Nanobody mutants against bacterial thioredoxin

Target, bacterial thioredoxin: MATKKQFSNFQELLSGSELPTLVDFYAPWCGPCQVMGPILEQVNAQMKEKLRVVKINTETYPELASQYQIHALPTLVLFKGGQPIDRMEGVMQATQIVQRLQPLVSGKS

Starting nanobody, numbered sequentially along the chain: QLQLVESGGGLVQAGGSMRLSCAASRNVAGWVLGWHRQAPGKQRELVAKIDDRGTDYADSVKGRFTISRDNTKNTVYLQMNSLKVEDTAVYYCAALDLRVQIFYWGQGTQVTVSS

The two are predicted to dock like this:
């Protein structure tokens, strides 16, 4: 089934890095999602080597959006060890995102 | 948190009419409300939206579909007239809170137009 193959490719993406992955679920028709682009570039720059940022188009991967119950956009989900461990909905500023994620990716709590 | 629940979908003959409803779980006055649809094998597209400035429609439905809202019921409607087979899709209610830049959508309702 296409759903099974799509999910397998995502798990391979997650396992392809030892770093936690922050996934930005977005859609082309989502105006607020465009605001997140520059913000996530700042997050990526500030958390370089501690975090990987990936963008997932929910129109291209609707089964992933359904699996992770993405009902609001933009939605950021932090994955660690292949599992979702945090979720943020709506536009947030880079400082807010970094402050929230820093203790989760440090491993030293 | 906002829940959106669509209703009114089903099977309809080409040339017929159907009205979709979407109930919001809380006050959405001032929000941008809309309808999107996704046909099999196609990307989701905006069908209609309504905000404080007015309404807007996709070219493919202009003149056939009408979006409206009832703020006292926190409900948005889509009146679909002169339905065509290509209107067959899952229709999603959507809401955008401009103040916090969050876009919500419901689980969808199937509309099937038979020839």
């Amino acid at each position: 089934m296409a759903t099974k193959k799509q999910f397998s490719n995502f798990q391979e993406l997650l396992s392809g890095s030892e770093l936690p992955t922050l996934v930005d679920f977005y859609a082309p028709w989502c105006g607020p999602c465009q605001v997140m682009g520059p913000i996530l570039e700042q997050v990526n720059a500030q958390m370089k080597e501690k975090l990987r940022v990936v963008k997932i188009n929910t129109e291209t991967y609707p089964e992933l959006a359904s699996q992770y119950q993405i009902h609001a956009l933009p939605t950021l989900v932090l994955f660690k060890g292949g599992q979702p461990i945090d979720r943020m909905e709506g536009v947030m500023q880079a400082t807010q995102i970094v402050q929230r994620l820093q203790p989760l990716v440090s491993g030293k709590s | 948190q906002l829940q959106l629940v669509e209703s009114g979908g089903g099977l309809v003959q080409a040339g017929g009419s159907m009205r979709l409803s979407c109930a919001a779980s809380r006050n959405v006055a001032g929000w941008v409300l809309g309808w999107h649809r996704q046909a099999p094998g196609k990307q989701r597209e905006l069908v209609a939206k309504i905000d404080d400035r007015g309404t807007d429609y996709a070219d493919s439905v202009k003149g056939r579909f009408t979006i409206s809202r009832d703020n006292t019921k926190n409900t948005v409607y889509l009146q679909m007239n002169s339905l065509k087979v290509e209107d067959t899709a899952v229709y999603y209610c959507a809401a955008l809170d401009l103040r916090v830049q969050i876009f919500y959508w419901g689980q969808g309702t199937q509309v099937t137009v038979s020839s």

All structures and binding effects here come from computation rather than experiment.

1. Q: What does Q to V at position 101, in the nanobody's CDR3 loop, do? A: The mutant underperforms the starting design in silico, so the start remains the current lead. Q101 rests against target P32 and V91 and forms a backbone hydrogen bond with V91. With valine there is no reliable pose to inspect, but a short side chain that branches near the backbone may fit this spot poorly.

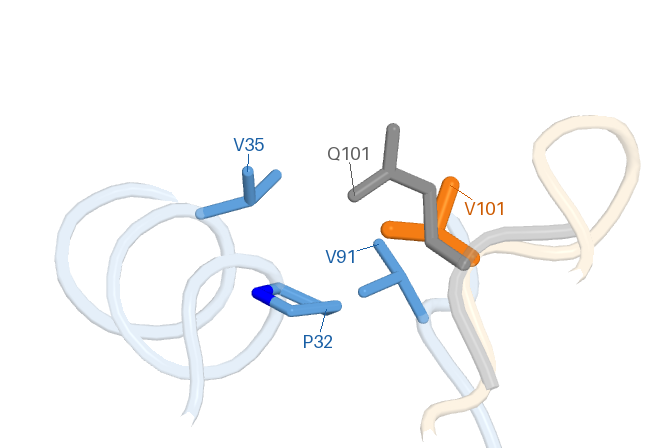
Q to V at position 101 near target P32, V35 and V91, with the old side chain gray, the new one orange and target residues blue. The close-ups each come from a single predicted structure, whose polar contacts are dashed; the discussion ignores those that don't recur across predictions.

2. Q: How does W to F at position 31, in CDR1, fare with Q to L at position 101? A: In silico it matches the current lead, which is kept. Neither aromatic residue at binder position 31 touches the target consistently. L101 still lies against target P32 and V91, though without the backbone hydrogen bond, which suggests that glutamine's amide is dispensable here.

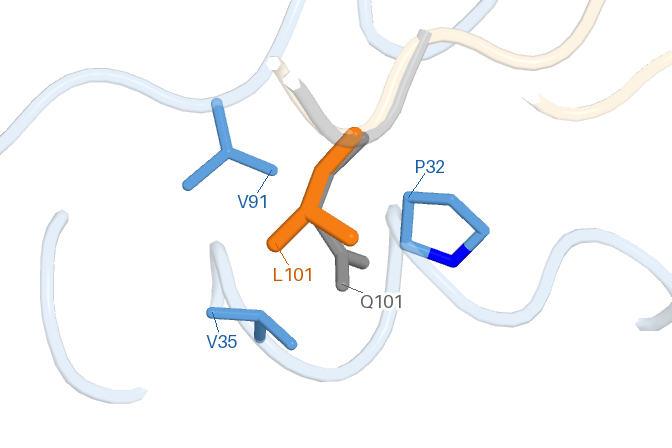
Q to L at position 101, with target P32, V35 and V91.

3. Q: What if Q to L at position 101 is paired with L to E at position 96, also in CDR3? A: This pair underperforms in silico. In the current lead both binder residues touch target P32, while the mutant's placement is uncertain. Since L101 is tolerated in mutant 2, the likelier cause is E96, which would put a charge against a nonpolar proline ring.

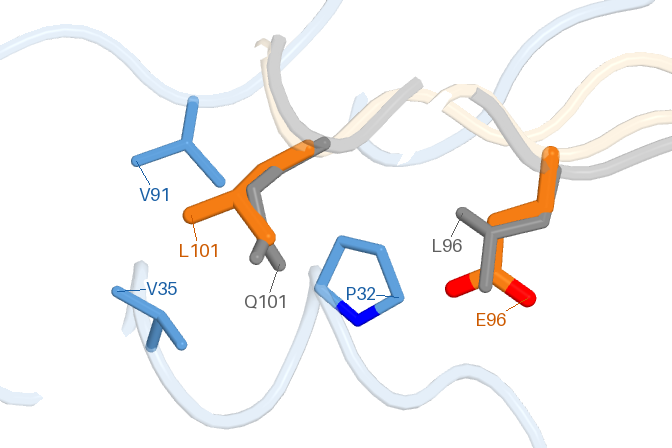
L to E at position 96 and Q to L at position 101, with target P32, V35 and V91.

4. Q: What follows from Y to F at position 104, in CDR3? A: Computed performance is about the same, and the current lead keeps its tyrosine. Either ring sits against target A72. The two residues differ only by a hydroxyl, so that group appears to add little.

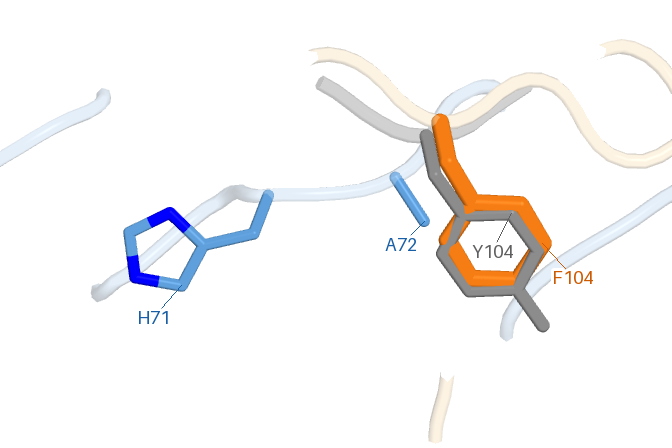
Y to F at position 104, with target H71 and A72.

5. Q: How about L to S at position 96 with I to N at position 102, both in CDR3? A: The mutant underperforms the current lead in silico. Beforehand, L96 meets target P32, and I102 lies along the target strand at E89 and G90. No dependable pose emerges afterwards. Losing nonpolar surface is a plausible cause, but the two mutations cannot be separated.

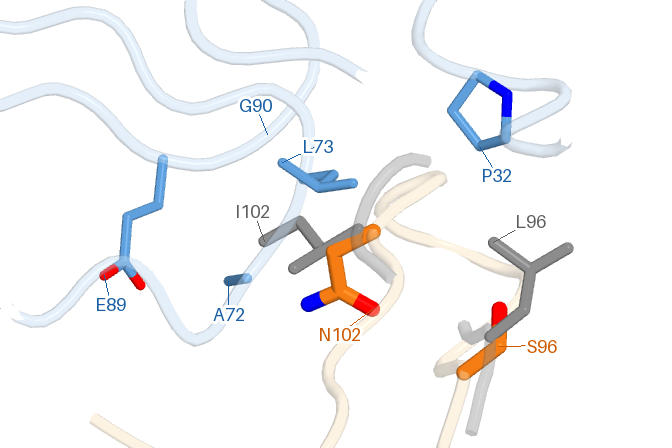
L to S at position 96 and I to N at position 102, with target P32, E89 and G90.

6. Q: What happens with I to V at position 102 and Y to E at position 104? A: In silico, the combination underperforms. Valine shortens the side chain that meets target E89 and G90, and glutamate replaces the ring on target A72 with a charged group. Either could loosen the packing, though the mutant's pose is too uncertain to show how.

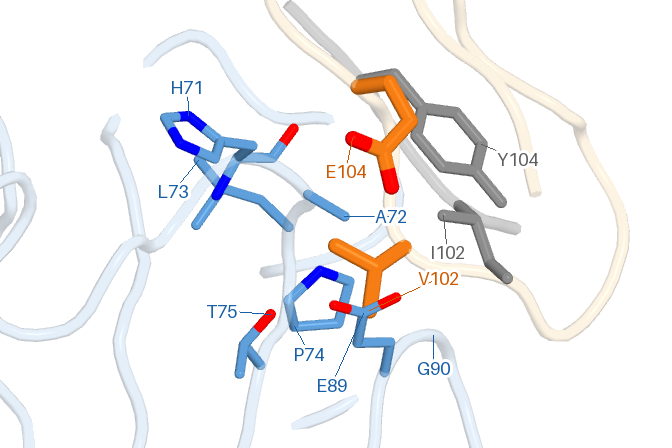
I to V at position 102 and Y to E at position 104, overlaid on the earlier design's pose, with target H71, A72, E89 and G90.

7. Q: And if I to V at position 102 comes with W to F at position 31? A: This mutant is level with the current lead in silico and is not adopted. Binder W31 has no stable contact to lose, whereas I102 touches target E89 and G90. The mutant cannot be placed reliably, so contacts do not explain the tie. Valine's apparent tolerance tentatively points to E104 as the problem in mutant 6.

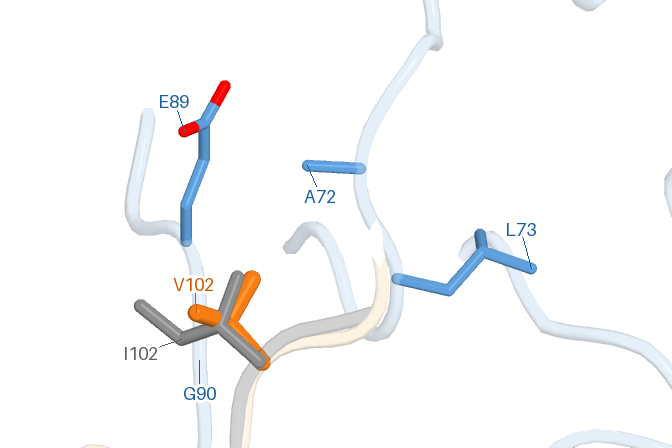
I to V at position 102, with target A72, L73, E89 and G90.

8. Q: What comes of I to N at position 102 plus F to H at position 103, its CDR3 neighbour? A: Together they underperform in silico. In the current lead, I102 covers target E89 and G90, while F103 leans on target W29 and hydrogen bonds, backbone to backbone, with target L73. The mutant has no trustworthy pose. Its more polar side chains may be costly to bury.

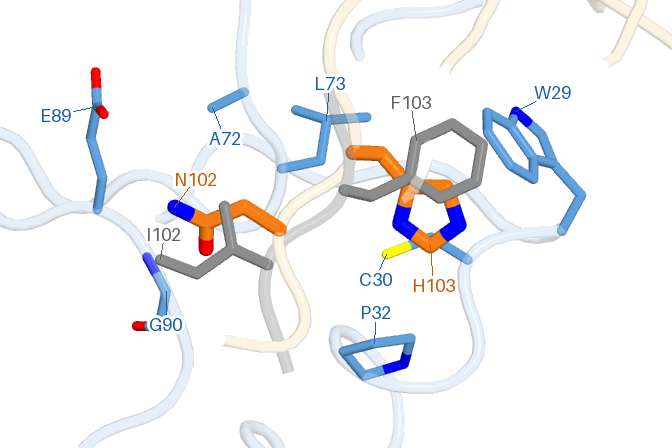
I to N at position 102 and F to H at position 103, with target W29, L73, E89 and G90.

9. Q: How do V to N at position 100, in CDR3, and F to P at position 103 compare with the current lead? A: They underperform it in silico. Binder V100 only grazes target G90 and V91, whereas F103 shares a backbone hydrogen bond with target L73. Proline lacks an amide hydrogen and restricts the backbone, so it may disrupt that pairing. With two mutations and an unresolved pose, this remains an inference.

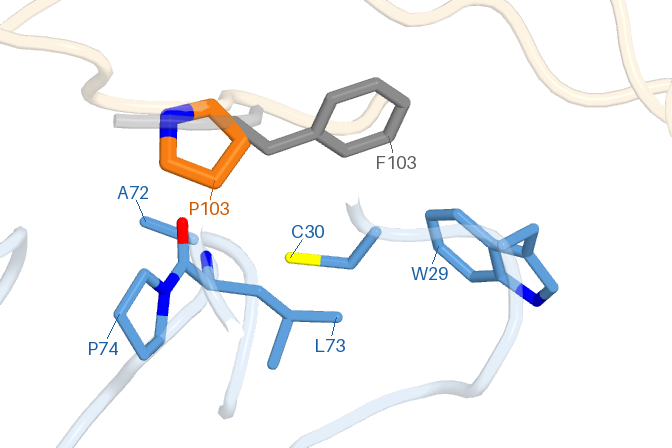
F to P at position 103, overlaid on the earlier design's pose, with target W29, C30 and L73.

10. Q: What does F to W at position 103 do alone? A: It underperforms in silico. F103 fits against target W29 with its backbone bonded to target L73, but the tryptophan mutant has no well-defined placement. Both residues are aromatic, so the larger indole may simply be too bulky for this site.

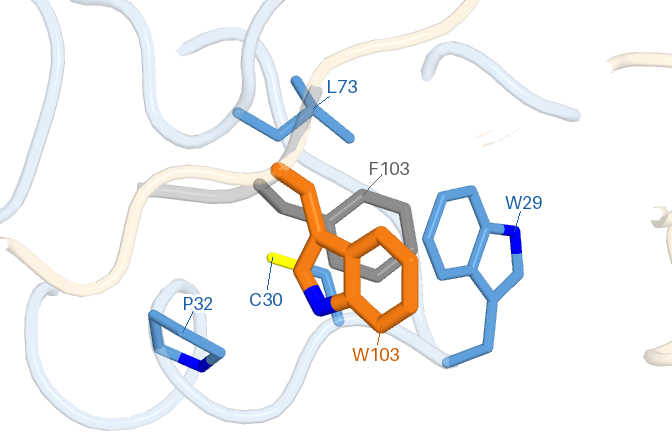
F to W at position 103, with target W29, C30, P32 and L73.

11. Q: What about Q to L at position 101 with F to I at position 103? A: The computed result is essentially unchanged, and the start is still the current lead. L101 keeps glutamine's contacts and also reaches V35 in a target helix. I103 retains target W29 and the backbone bond, adding packing against target C30 and L73. An aromatic ring thus seems unnecessary at 103, although the extra contacts bring no clear gain.

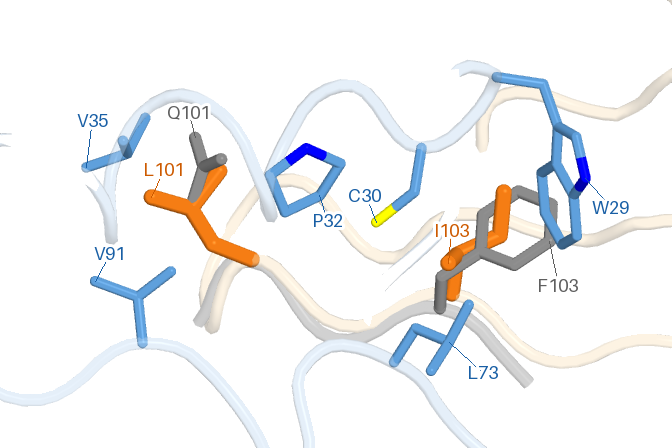
Q to L at position 101 and F to I at position 103, with target W29, C30, V35 and L73.

12. Q: What is the effect of I to L at position 102 and F to L at position 103? A: The mutant outperforms by a wide margin in silico and becomes the current lead. L102 keeps target E89 and G90 and also reaches A72 and L73, spanning a target strand and loop. L103 holds target W29 and the backbone bond to L73, and adds C30. Leucine branches farther from the backbone than isoleucine and is smaller than phenylalanine, which may improve the fit, but the credit belongs to the pair.

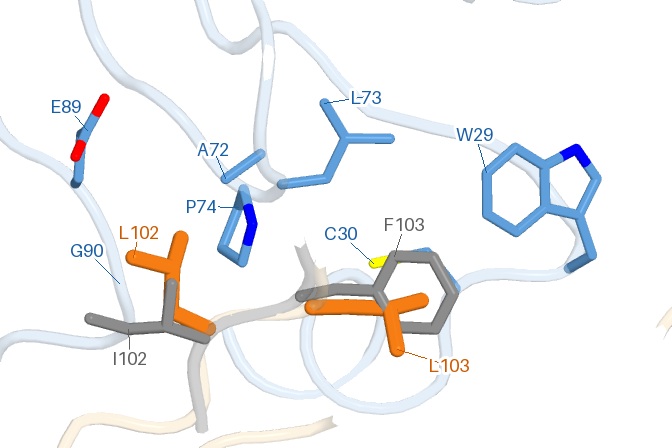
I to L at position 102 and F to L at position 103, with target W29, C30, A72, L73, E89 and G90.

13. Q: How does V to R at position 100 fare? A: It outperforms the current lead in silico and is carried forward with both leucines. In that lead, V100 forms a backbone hydrogen bond with target V91. R100 preserves it and adds a salt bridge to target E89. Arginine's reach and positive charge suit this acidic residue and probably account for the gain.

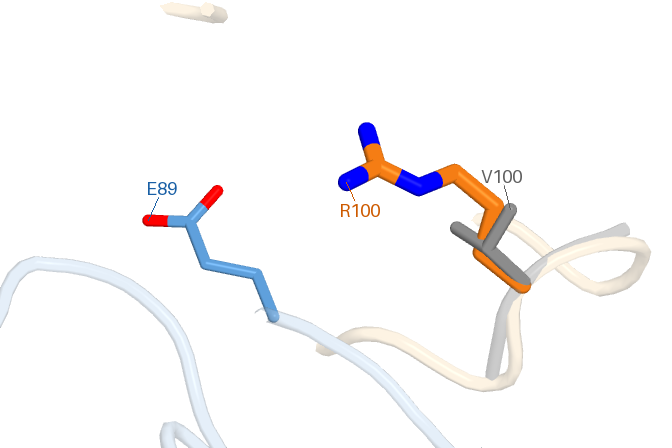
V to R at position 100, with target E89.

14. Q: What happens with L to Y at position 103 and Y to N at position 104? A: In silico, this mutant underperforms heavily. Y103 keeps the backbone bond to target L73 but trades leucine's contacts with target W29 and C30 for P32. N104 only brushes target H71 and A72, where tyrosine rested on A72. A displaced side chain at 103 and thinner packing at 104 may both contribute.

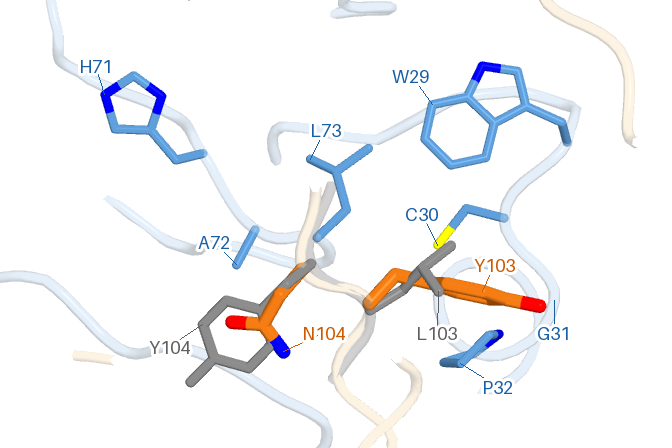
L to Y at position 103 and Y to N at position 104, with target W29, C30, P32, H71 and A72.

15. Q: What follows from Q to M at position 101 and L to M at position 103? A: The pair outperforms in silico, and both methionines join the current lead. M101 touches target P32 and V91, as glutamine does. M103 keeps target W29 and the backbone bond to L73 but gives up C30. These contacts do not explain the gain, though flexible nonpolar chains might settle more comfortably on the surface.

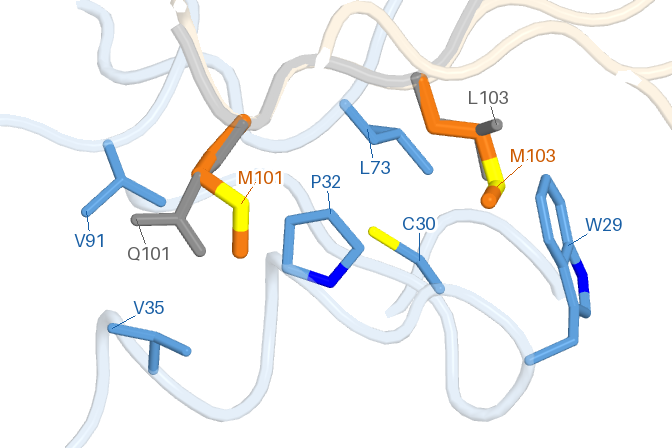
Q to M at position 101 and L to M at position 103, with target W29, C30, P32, L73 and V91.

16. Q: How about L to I at position 102 with M to F at position 103? A: Restoring these starting residues underperforms sharply in silico. I102 loses leucine's contact with target L73, while F103 has the same partners as methionine. Elsewhere, binder M101 gains a backbone bond to target V91, but R100 loses its salt bridge to target E89. The pair may shift how the whole loop sits.

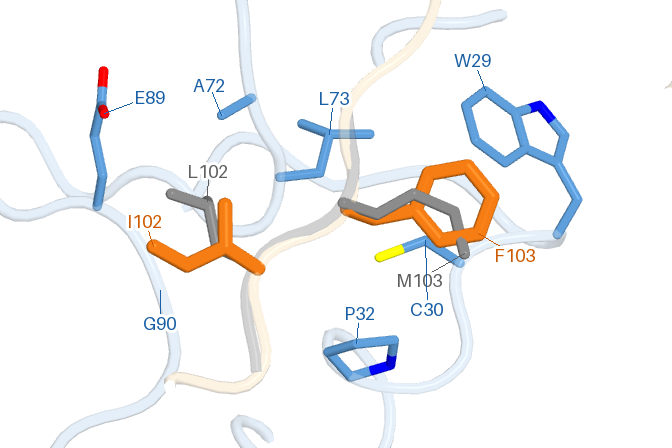
L to I at position 102 and M to F at position 103, with target W29, A72, L73, E89 and G90.

17. Q: What does L to W at position 96 do? A: The mutant greatly underperforms the current lead in silico. Tryptophan touches target P32 just as leucine does, and contacts appear between binder H36 and target W29 and between binder M103 and target C30. The contacts leave the drop unexplained. One possibility is that the large ring strains the surrounding loop.

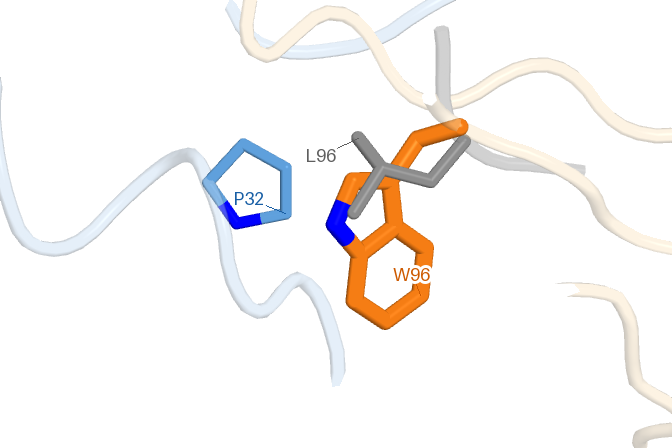
L to W at position 96, with target P32.

18. Q: What comes of M to N at position 101 with L to I at position 102? A: They underperform by a large margin in silico. N101 keeps target P32 and V91 and gains a backbone bond to V91, while I102 again loses target L73. Binder W105 picks up target I70, but R100 loses both its salt bridge to target E89 and its backbone bond to V91. The parallel with mutant 16 casts suspicion on I102 without isolating it.

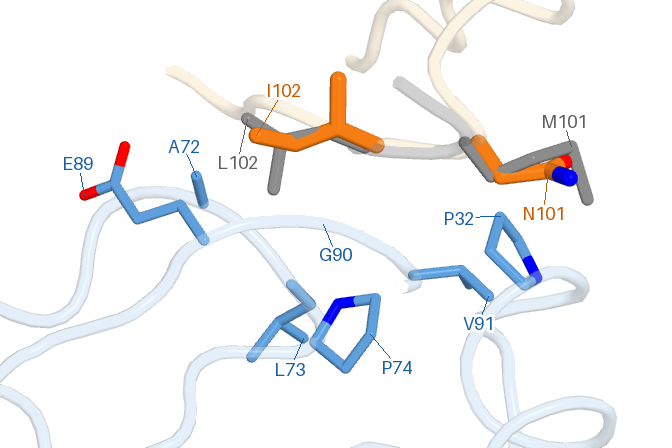
M to N at position 101 and L to I at position 102, with target P32, L73, E89 and V91.

19. Q: How does L to S at position 102 fare? A: In silico it strongly underperforms, and the current lead stands. Leucine fits against target A72, L73, E89 and G90, whereas serine only skims L73 and G90. The salt bridge from binder R100 to target E89 also disappears. This single mutation suggests that L102 both fills a nonpolar space and helps position the arginine.

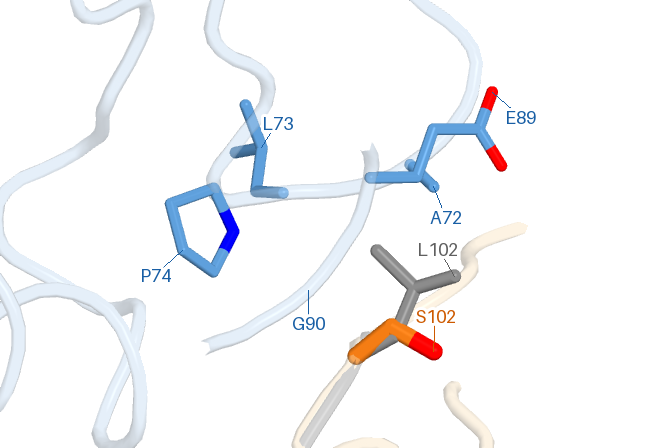
L to S at position 102, with target A72, L73, E89 and G90.

The best design overall is mutant 15, which far outperforms the start in silico and has a confidently predicted interface. Relative to the start, it carries V to R at position 100, Q to M at position 101, I to L at position 102 and F to M at position 103.

Final nanobody: QLQLVESGGGLVQAGGSMRLSCAASRNVAGWVLGWHRQAPGKQRELVAKIDDRGTDYADSVKGRFTISRDNTKNTVYLQMNSLKVEDTAVYYCAALDLRRMLMYWGQGTQVTVSS

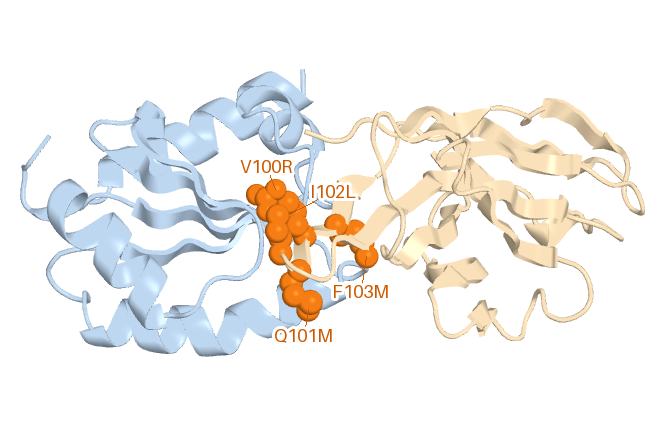
The whole final complex, with the target pale blue, the binder pale orange and the side chains that differ from the start as orange spheres.

Against this thioredoxin, the predictions favor a largely nonpolar CDR3 whose backbone hydrogen bonds to target L73 and V91. They favor leucine at binder position 102, bridging the target's A72 and L73 loop and its E89 and G90 strand, and arginine at 100 to pair with target E89. Methionines at 101 and 103 do best as a pair, the first against target P32 and V91 and the second against W29. Leucine at 96 suits target P32, and either tyrosine or phenylalanine at 104 suits target A72. The binder's framework adds contacts that no mutant tests: R44 meets target W29 and forms a salt bridge with E59, and W105 lies against target W29, H71, A72 and L73.

The predictions disfavor tryptophan at binder position 96 or 103, valine at 101 and serine at 102. Less directly, from paired mutations, they argue against polar or charged replacements at 96 and 104, isoleucine or asparagine at 102, and proline or aromatic rings at 103. Overall, they favor side chains of fitting size and shape, since added contacts alone do not ensure better predicted binding.